Interviewer: The target is a MarR family transcriptional regulator from Bacillales, and the starting design is a 69-residue minibinder.

Target: MSSPSPESIDRLQEAFRTIMRTLGSQLAEPVAGLTGPQFYILHQLEQRQRCTVGELADSMNVKPSAITAMIDRLDKHGYVSRDRDEEDRRVVYISLLDHGKSILTKAKQNRLEALKQLFAHFTDEEWEQFVYMFEKLAVAAVQEARQKGVHSG

Starting design: SENYLKWMIKYAMAAYIVRVEGKYDEAKKLAEETKQEILDAVKEEDHDWVYNFYTLVSDLIDAIAKAQQ

A model of the two together, with the target as the first chain:
């Protein structure tokens, strides 16, 4: 196909939107009430051992007050702790607790299982064809991005 | 919005660059840029689905880092 129809492009976009909405529902709701933003916070704390409210706000491109509200909920569940900096008591460090690590691990496992359930609907042959075509699209996209990057700057 | 397709393609690009070409720094840069684009769109999209896509990209970045070890 040298020129895909607008209708077929619309169908592809709708399919991706449906997949992402469905995965979001399955990923966000079944595990300890973690929303996507809450998962992100716990994930960052696992990687960095601790973060300030300001660091999380900058990373998430939101106001510190939004982070504080999310931390309040995570703290109530026993997933995180708050410790004031002894040298500057205006600085509050957020750290991941063992219960928070356990819930994060379970959330990661549930996400993986949800993905496996979707792909179980493919035969082996359908899976190989999907991977081939999706990789072909990725190659084309990389090539186009590199051409634009060279010409654009 | 139509950002779903764009971000899925960028995810696939980063995965290809690391898996097939072995260019970990280039793949990580693309994945980090995609992560930031997802977060920048939070005001225009439903927060829950945006952060759910964010977690997929974050897992890719973690996988790239582990492969470099």

How does the binder sit?

Designer: Its first helix lays Tyr4, Leu5 and Met8 against the target's Phe16, and Met13 and Ile17 against the target's Val142. Its third helix reaches the target's Tyr40 and Met60. All structures and outcomes here are computed predictions, not measurements.

Interviewer: Taking the best design so far as each variant's parent, what does A12I/M13W do?

Designer: The predicted effect is negative. In the first helix, Ala12 meets the target's Phe134, and Met13 the target's Ala141 and Val142. With both enlarged, no reliable pose emerges, perhaps through crowding.

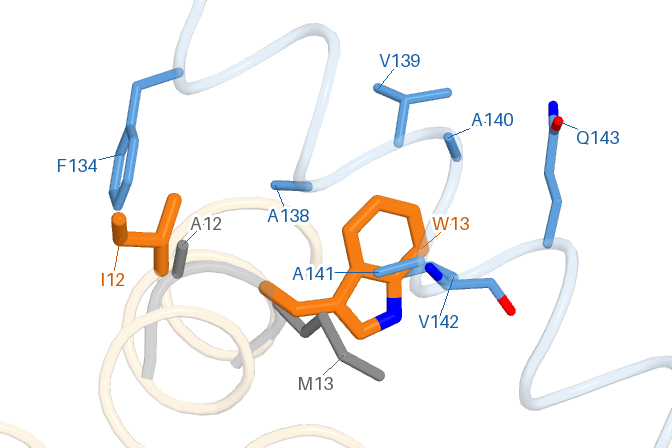
A12I/M13W overlaid on the parent's pose, with old side chains gray, new ones orange, and target residues, including Phe134 and Val142, blue. Only one of the repeated predictions is pictured each time, with dashes for its possible hydrogen bonds; only those that persist from model to model count as bonds in the text.

Interviewer: What about Y16H/D25E?

Designer: It is predicted to improve binding, and becomes the parent. His16, in the first helix, touches the target's Val139 as tyrosine does, while position 25, in the second, has no lasting contact either way. The binder's Asn52 gains a hydrogen bond to the target's Arg111, but neither mutation can be credited alone.

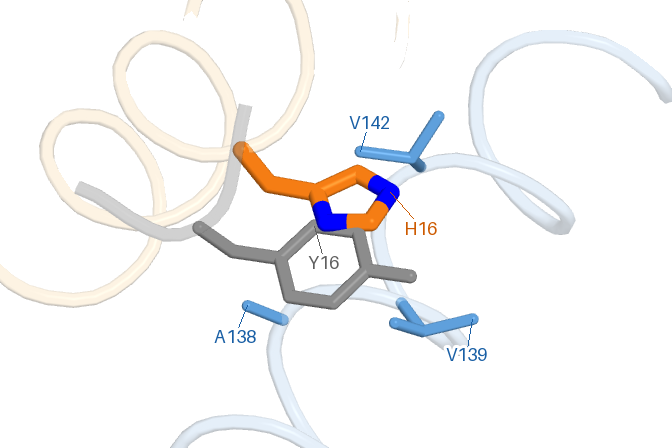
Y16H beside the target's Ala138, Val139 and Val142.

Interviewer: And I17E?

Designer: The modelled interaction gets much stronger, so this mutation is carried forward. Ile17 rests on the target's Val142, whereas Glu17 forms a salt bridge with the target's Arg146. The pose shifts, bringing the binder's Met8 and Tyr11 onto the target's Met20. The charge pairing probably favors a better seating of the whole first helix.

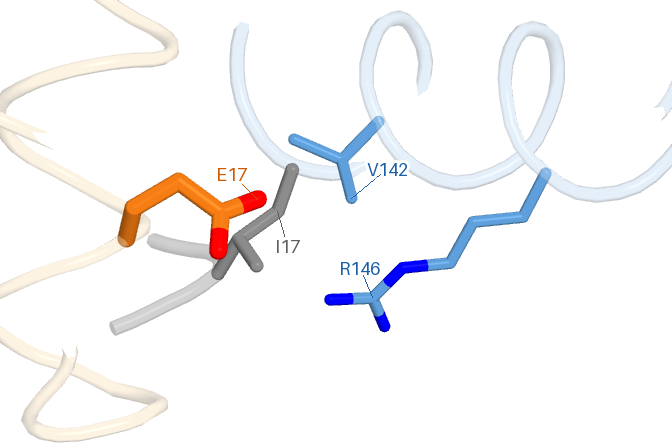
I17E with the target's Val142 and Arg146.

Interviewer: What happens with E17I/E44D?

Designer: This variant ranks far lower. Position 17 trades its salt bridge for the old contact with the target's Val142, and the binder shifts. Loop residue 44 loses only a glancing touch on the target's Asn61 and Val62. Given I17E's effect alone, the reversal is the likelier cause.

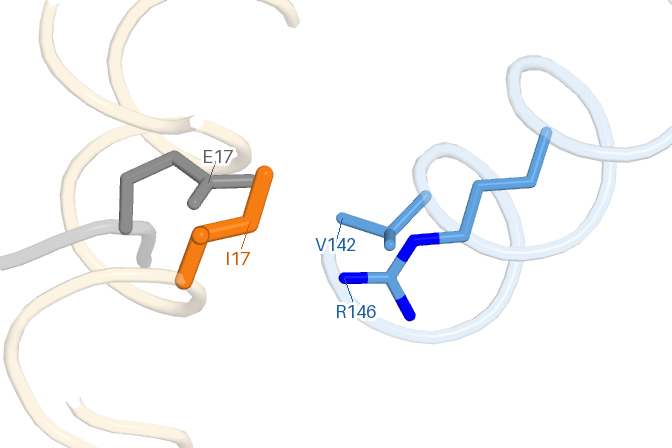
E17I with the target's Val142 and Arg146.

Interviewer: How does Y4E/M13I fare?

Designer: It is predicted to be highly damaging, with no dependable pose. Tyr4 lies across the target's Phe16, Arg17, Met20 and Arg21, hydrogen bonding to the last. Glutamate lacks that broad ring, and branched isoleucine may fit the target's Ala141 and Val142 less well than flexible methionine. Either could be responsible.

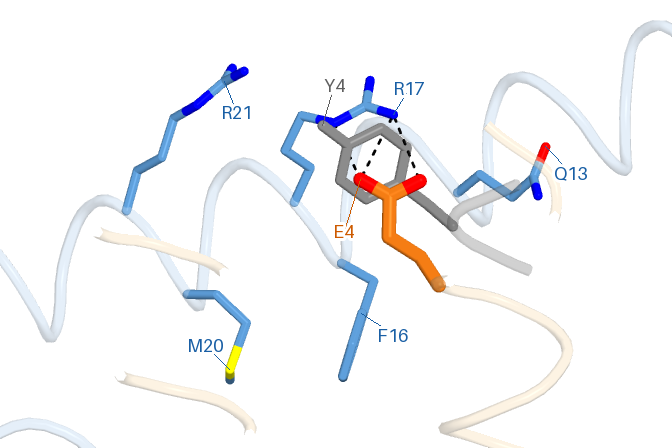
Y4E among the target's Phe16, Arg17, Met20 and Arg21.

Interviewer: And A12V alone?

Designer: The predicted effect is strongly negative. Ala12 sits against the target's Phe134, and with valine the binder cannot be placed reliably. Together with the earlier isoleucine variant, this suggests room for only a small side chain.

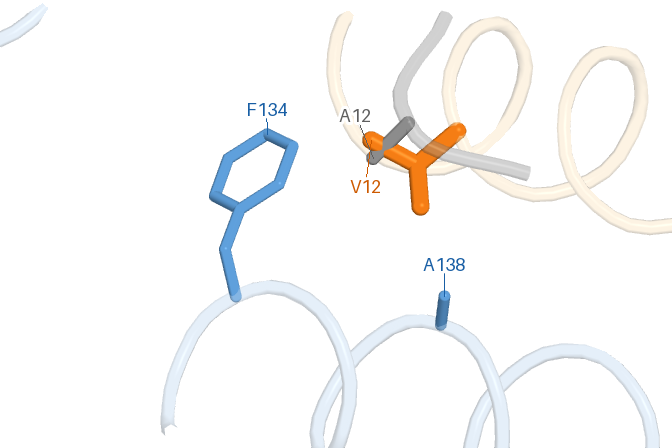
A12V beside the target's Phe134 and Ala138.

Interviewer: What does D40N/Y51W do?

Designer: It is predicted to be tolerated, without gain, so the parent stays. In the second helix, Asn40 loses aspartate's hydrogen bond to the target's Asn61. In the third, Trp51 keeps tyrosine's contacts with the target's Tyr40 and Met60 and adds Gly36 and Pro37, but drops the hydrogen bond to the Met60 backbone. Wider packing may offset the losses.

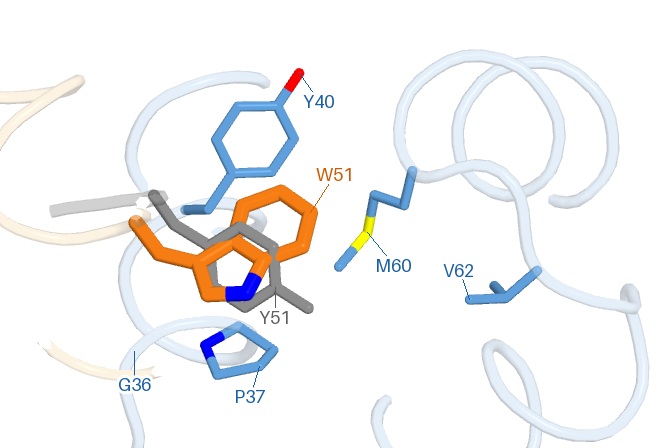
Y51W among the target's Gly36, Pro37, Tyr40 and Met60.

Interviewer: What about L39Q/D59Y?

Designer: It is predicted to impair binding severely, leaving no credible pose. Leu39, in the second helix, contacts the target's Met60 and Asn61. Asp59, in the third, hydrogen bonds to the target's His43 and pairs with its Lys108. A hydrophobic side chain and a charge disappear together, so their effects cannot be separated.

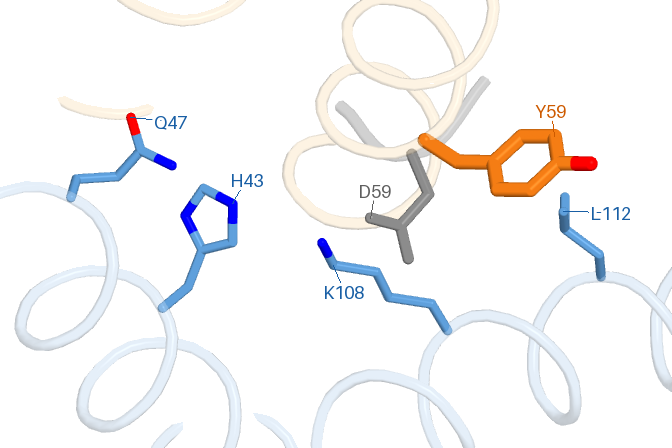
D59Y near the target's His43, Gln47 and Lys108.

Interviewer: And E17I/Y51R?

Designer: The modelled interaction gets much weaker. Arg51 preserves tyrosine's contacts with the target's Tyr40 and Met60, including the backbone hydrogen bond. Ile17 gives up the target's Arg146 for Val142 and the pose moves again, which points to the missing salt bridge.

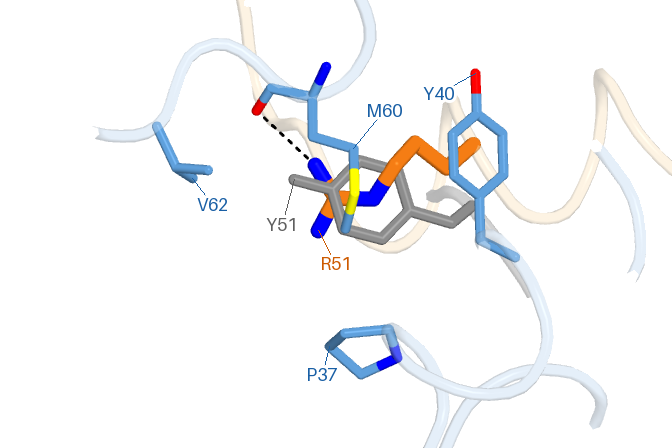
Y51R beside the target's Pro37, Tyr40 and Met60.

Interviewer: How does D46E compare?

Designer: It ranks far below the parent. Asp46, in the loop before the third helix, forms a salt bridge with the target's Arg21. Glutamate keeps the charge yet yields no trustworthy pose, so side-chain length or loop geometry may matter.

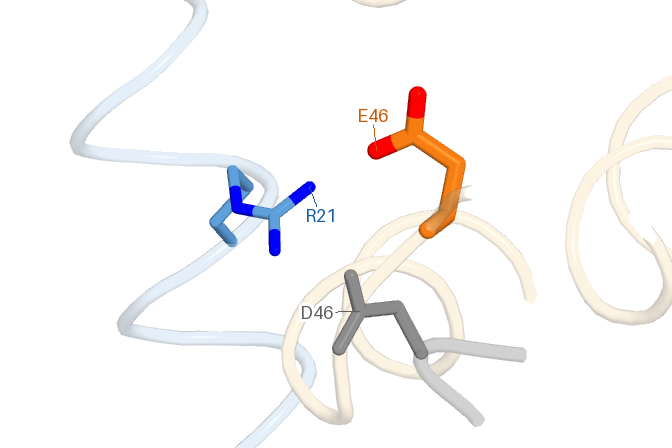
D46E overlaid on the parent's pose, beside the target's Arg21.

Interviewer: What happens with R19S/L56F?

Designer: The predicted effect is neutral, and neither mutation is kept. In the first helix, Ser19 loses arginine's salt bridge to the target's Glu135. In the third, Phe56 retains leucine's contacts with the target's Leu27 and Leu115 and adds Arg111. That patch seems to accept a larger hydrophobic group.

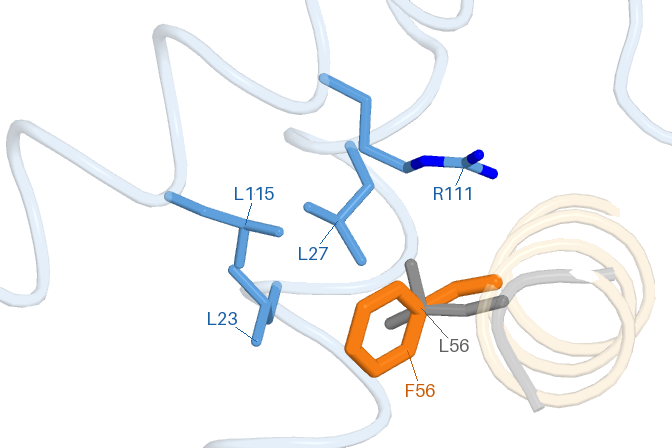
L56F among the target's Leu27, Arg111 and Leu115.

Interviewer: And D46W?

Designer: It is predicted to be very damaging. Tryptophan cannot replace aspartate's salt bridge to the target's Arg21, and the binder's placement becomes uncertain. As with glutamate, the result suggests this loop needs a short acidic residue.

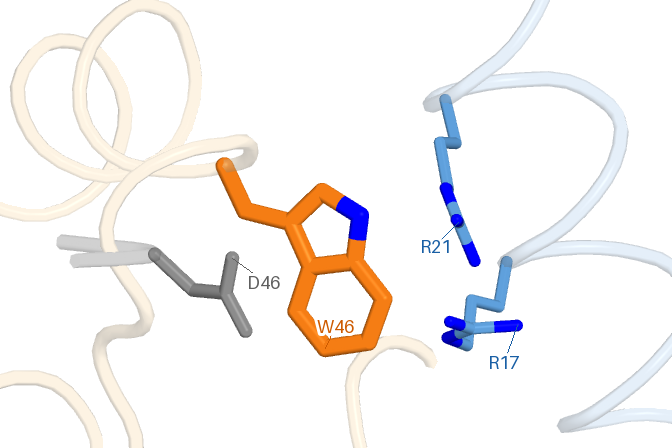
D46W near the target's Arg17 and Arg21.

Interviewer: What does N3T do?

Designer: This variant ranks much lower, with no reliable pose. Asn3, just before the first helix, only grazes the target's Gln13, so the contacts do not explain the result.

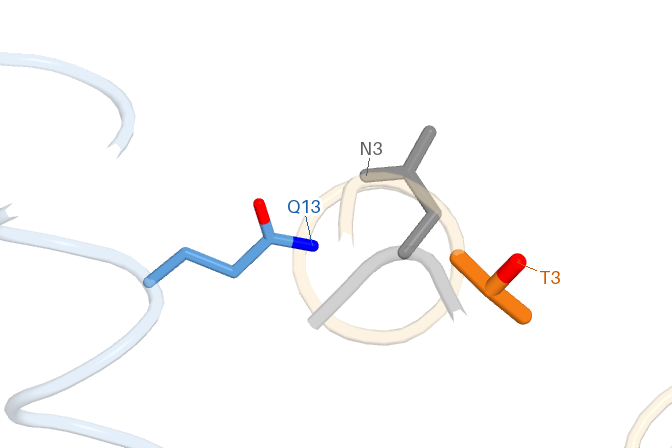
N3T beside the target's Gln13.

Interviewer: How about Y4W/D40L?

Designer: The pair is predicted to impair binding sharply, and no convincing pose remains. Tryptophan may not fit where Tyr4 nestles by the target's Phe16 and Arg21, while leucine cannot make Asp40's hydrogen bond to the target's Asn61. D40N/Y51W tolerates losing that bond, so suspicion leans toward position 4, without proof.

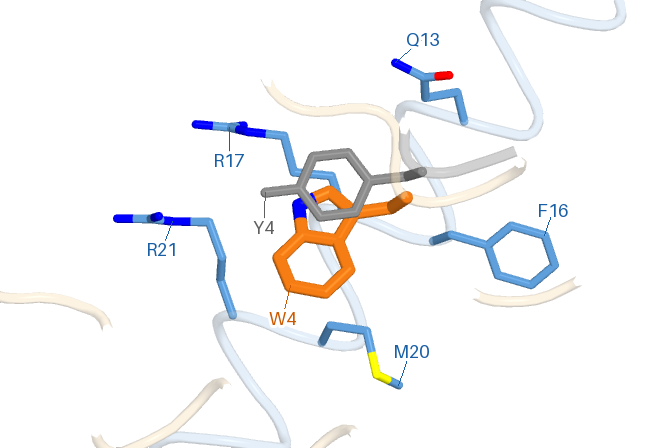
Y4W among the target's Phe16, Arg17, Met20 and Arg21.

Interviewer: And I9V?

Designer: It ranks about level with the parent, which stays. Both side chains reach the target's Leu137 from the first helix, so isoleucine's extra carbon appears dispensable.

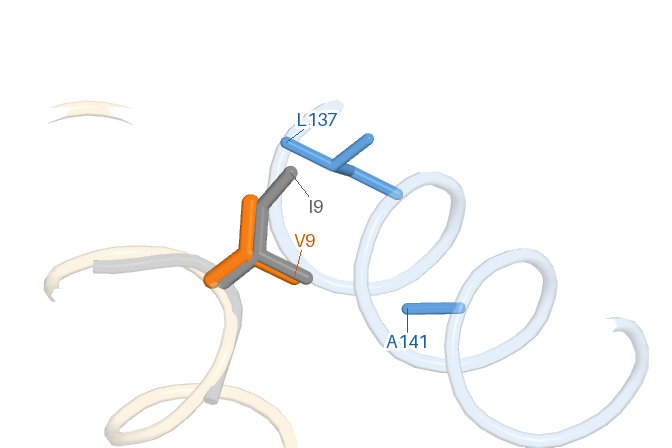
I9V beside the target's Leu137 and Ala141.

Interviewer: What about E17R/F53L?

Designer: The predicted effect is heavily negative, leaving the pose unresolved. Arginine puts a positive charge where Glu17 pairs with the target's Arg146, probably causing repulsion. Leucine also removes the third-helix ring that rests on the target's Met20, so both may contribute.

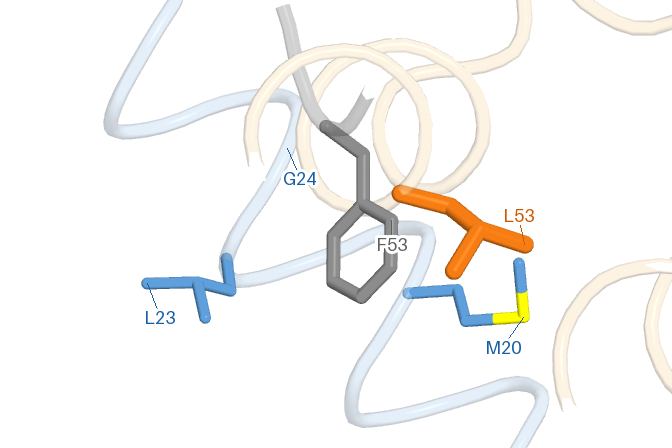
F53L overlaid on the parent's pose, near the target's Met20, Leu23 and Gly24.

Interviewer: How does E21Q fare?

Designer: The modelled interaction is essentially unchanged, and the mutation is not kept. Glu21, at the end of the first helix, forms a salt bridge with the target's Arg146, which glutamine merely brushes. With Glu17 present, this additional charge seems unnecessary.

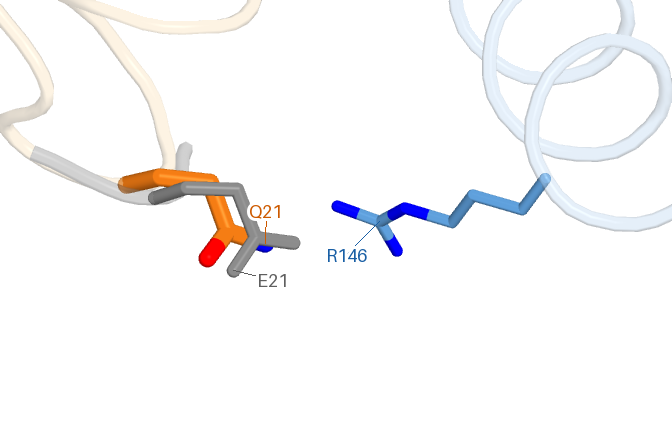
E21Q beside the target's Arg146.

Interviewer: Which design ranks highest overall?

Designer: The one carrying Y16H/I17E/D25E, which ranks far above the start and has a confidently predicted interface.

Its sequence: SENYLKWMIKYAMAAHEVRVEGKYEEAKKLAEETKQEILDAVKEEDHDWVYNFYTLVSDLIDAIAKAQQ

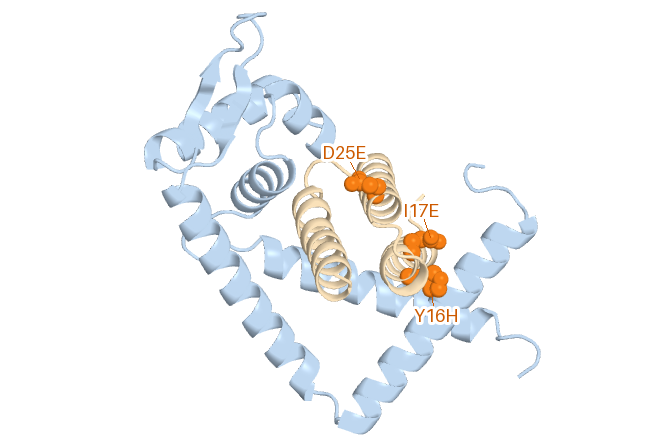
The whole complex, with the target pale blue, the binder pale orange and the Y16H/I17E/D25E side chains as orange spheres.

Interviewer: So what does this target want from a binder?

Designer: Most clearly, the predictions favor glutamate at binder position 17, facing the target's Arg146. They also favor a small alanine at 12 against the target's Phe134, aspartate at 46 by the target's Arg21 and, for unclear reasons, asparagine at 3.

Paired mutations give weaker support for keeping the binder's aromatic Tyr4 and Phe53 on the target's Met20, the binder's hydrophobic Met13 and Leu39, and its acidic Asp59 by the target's His43 and Lys108. There is latitude for a smaller hydrophobic residue at binder position 9, a neutral one at 21, and larger aromatics at 51 and 56. The predictions argue against added bulk at 12, isoleucine or probably a positive charge at 17, and a longer side chain at 46, even one with the same charge.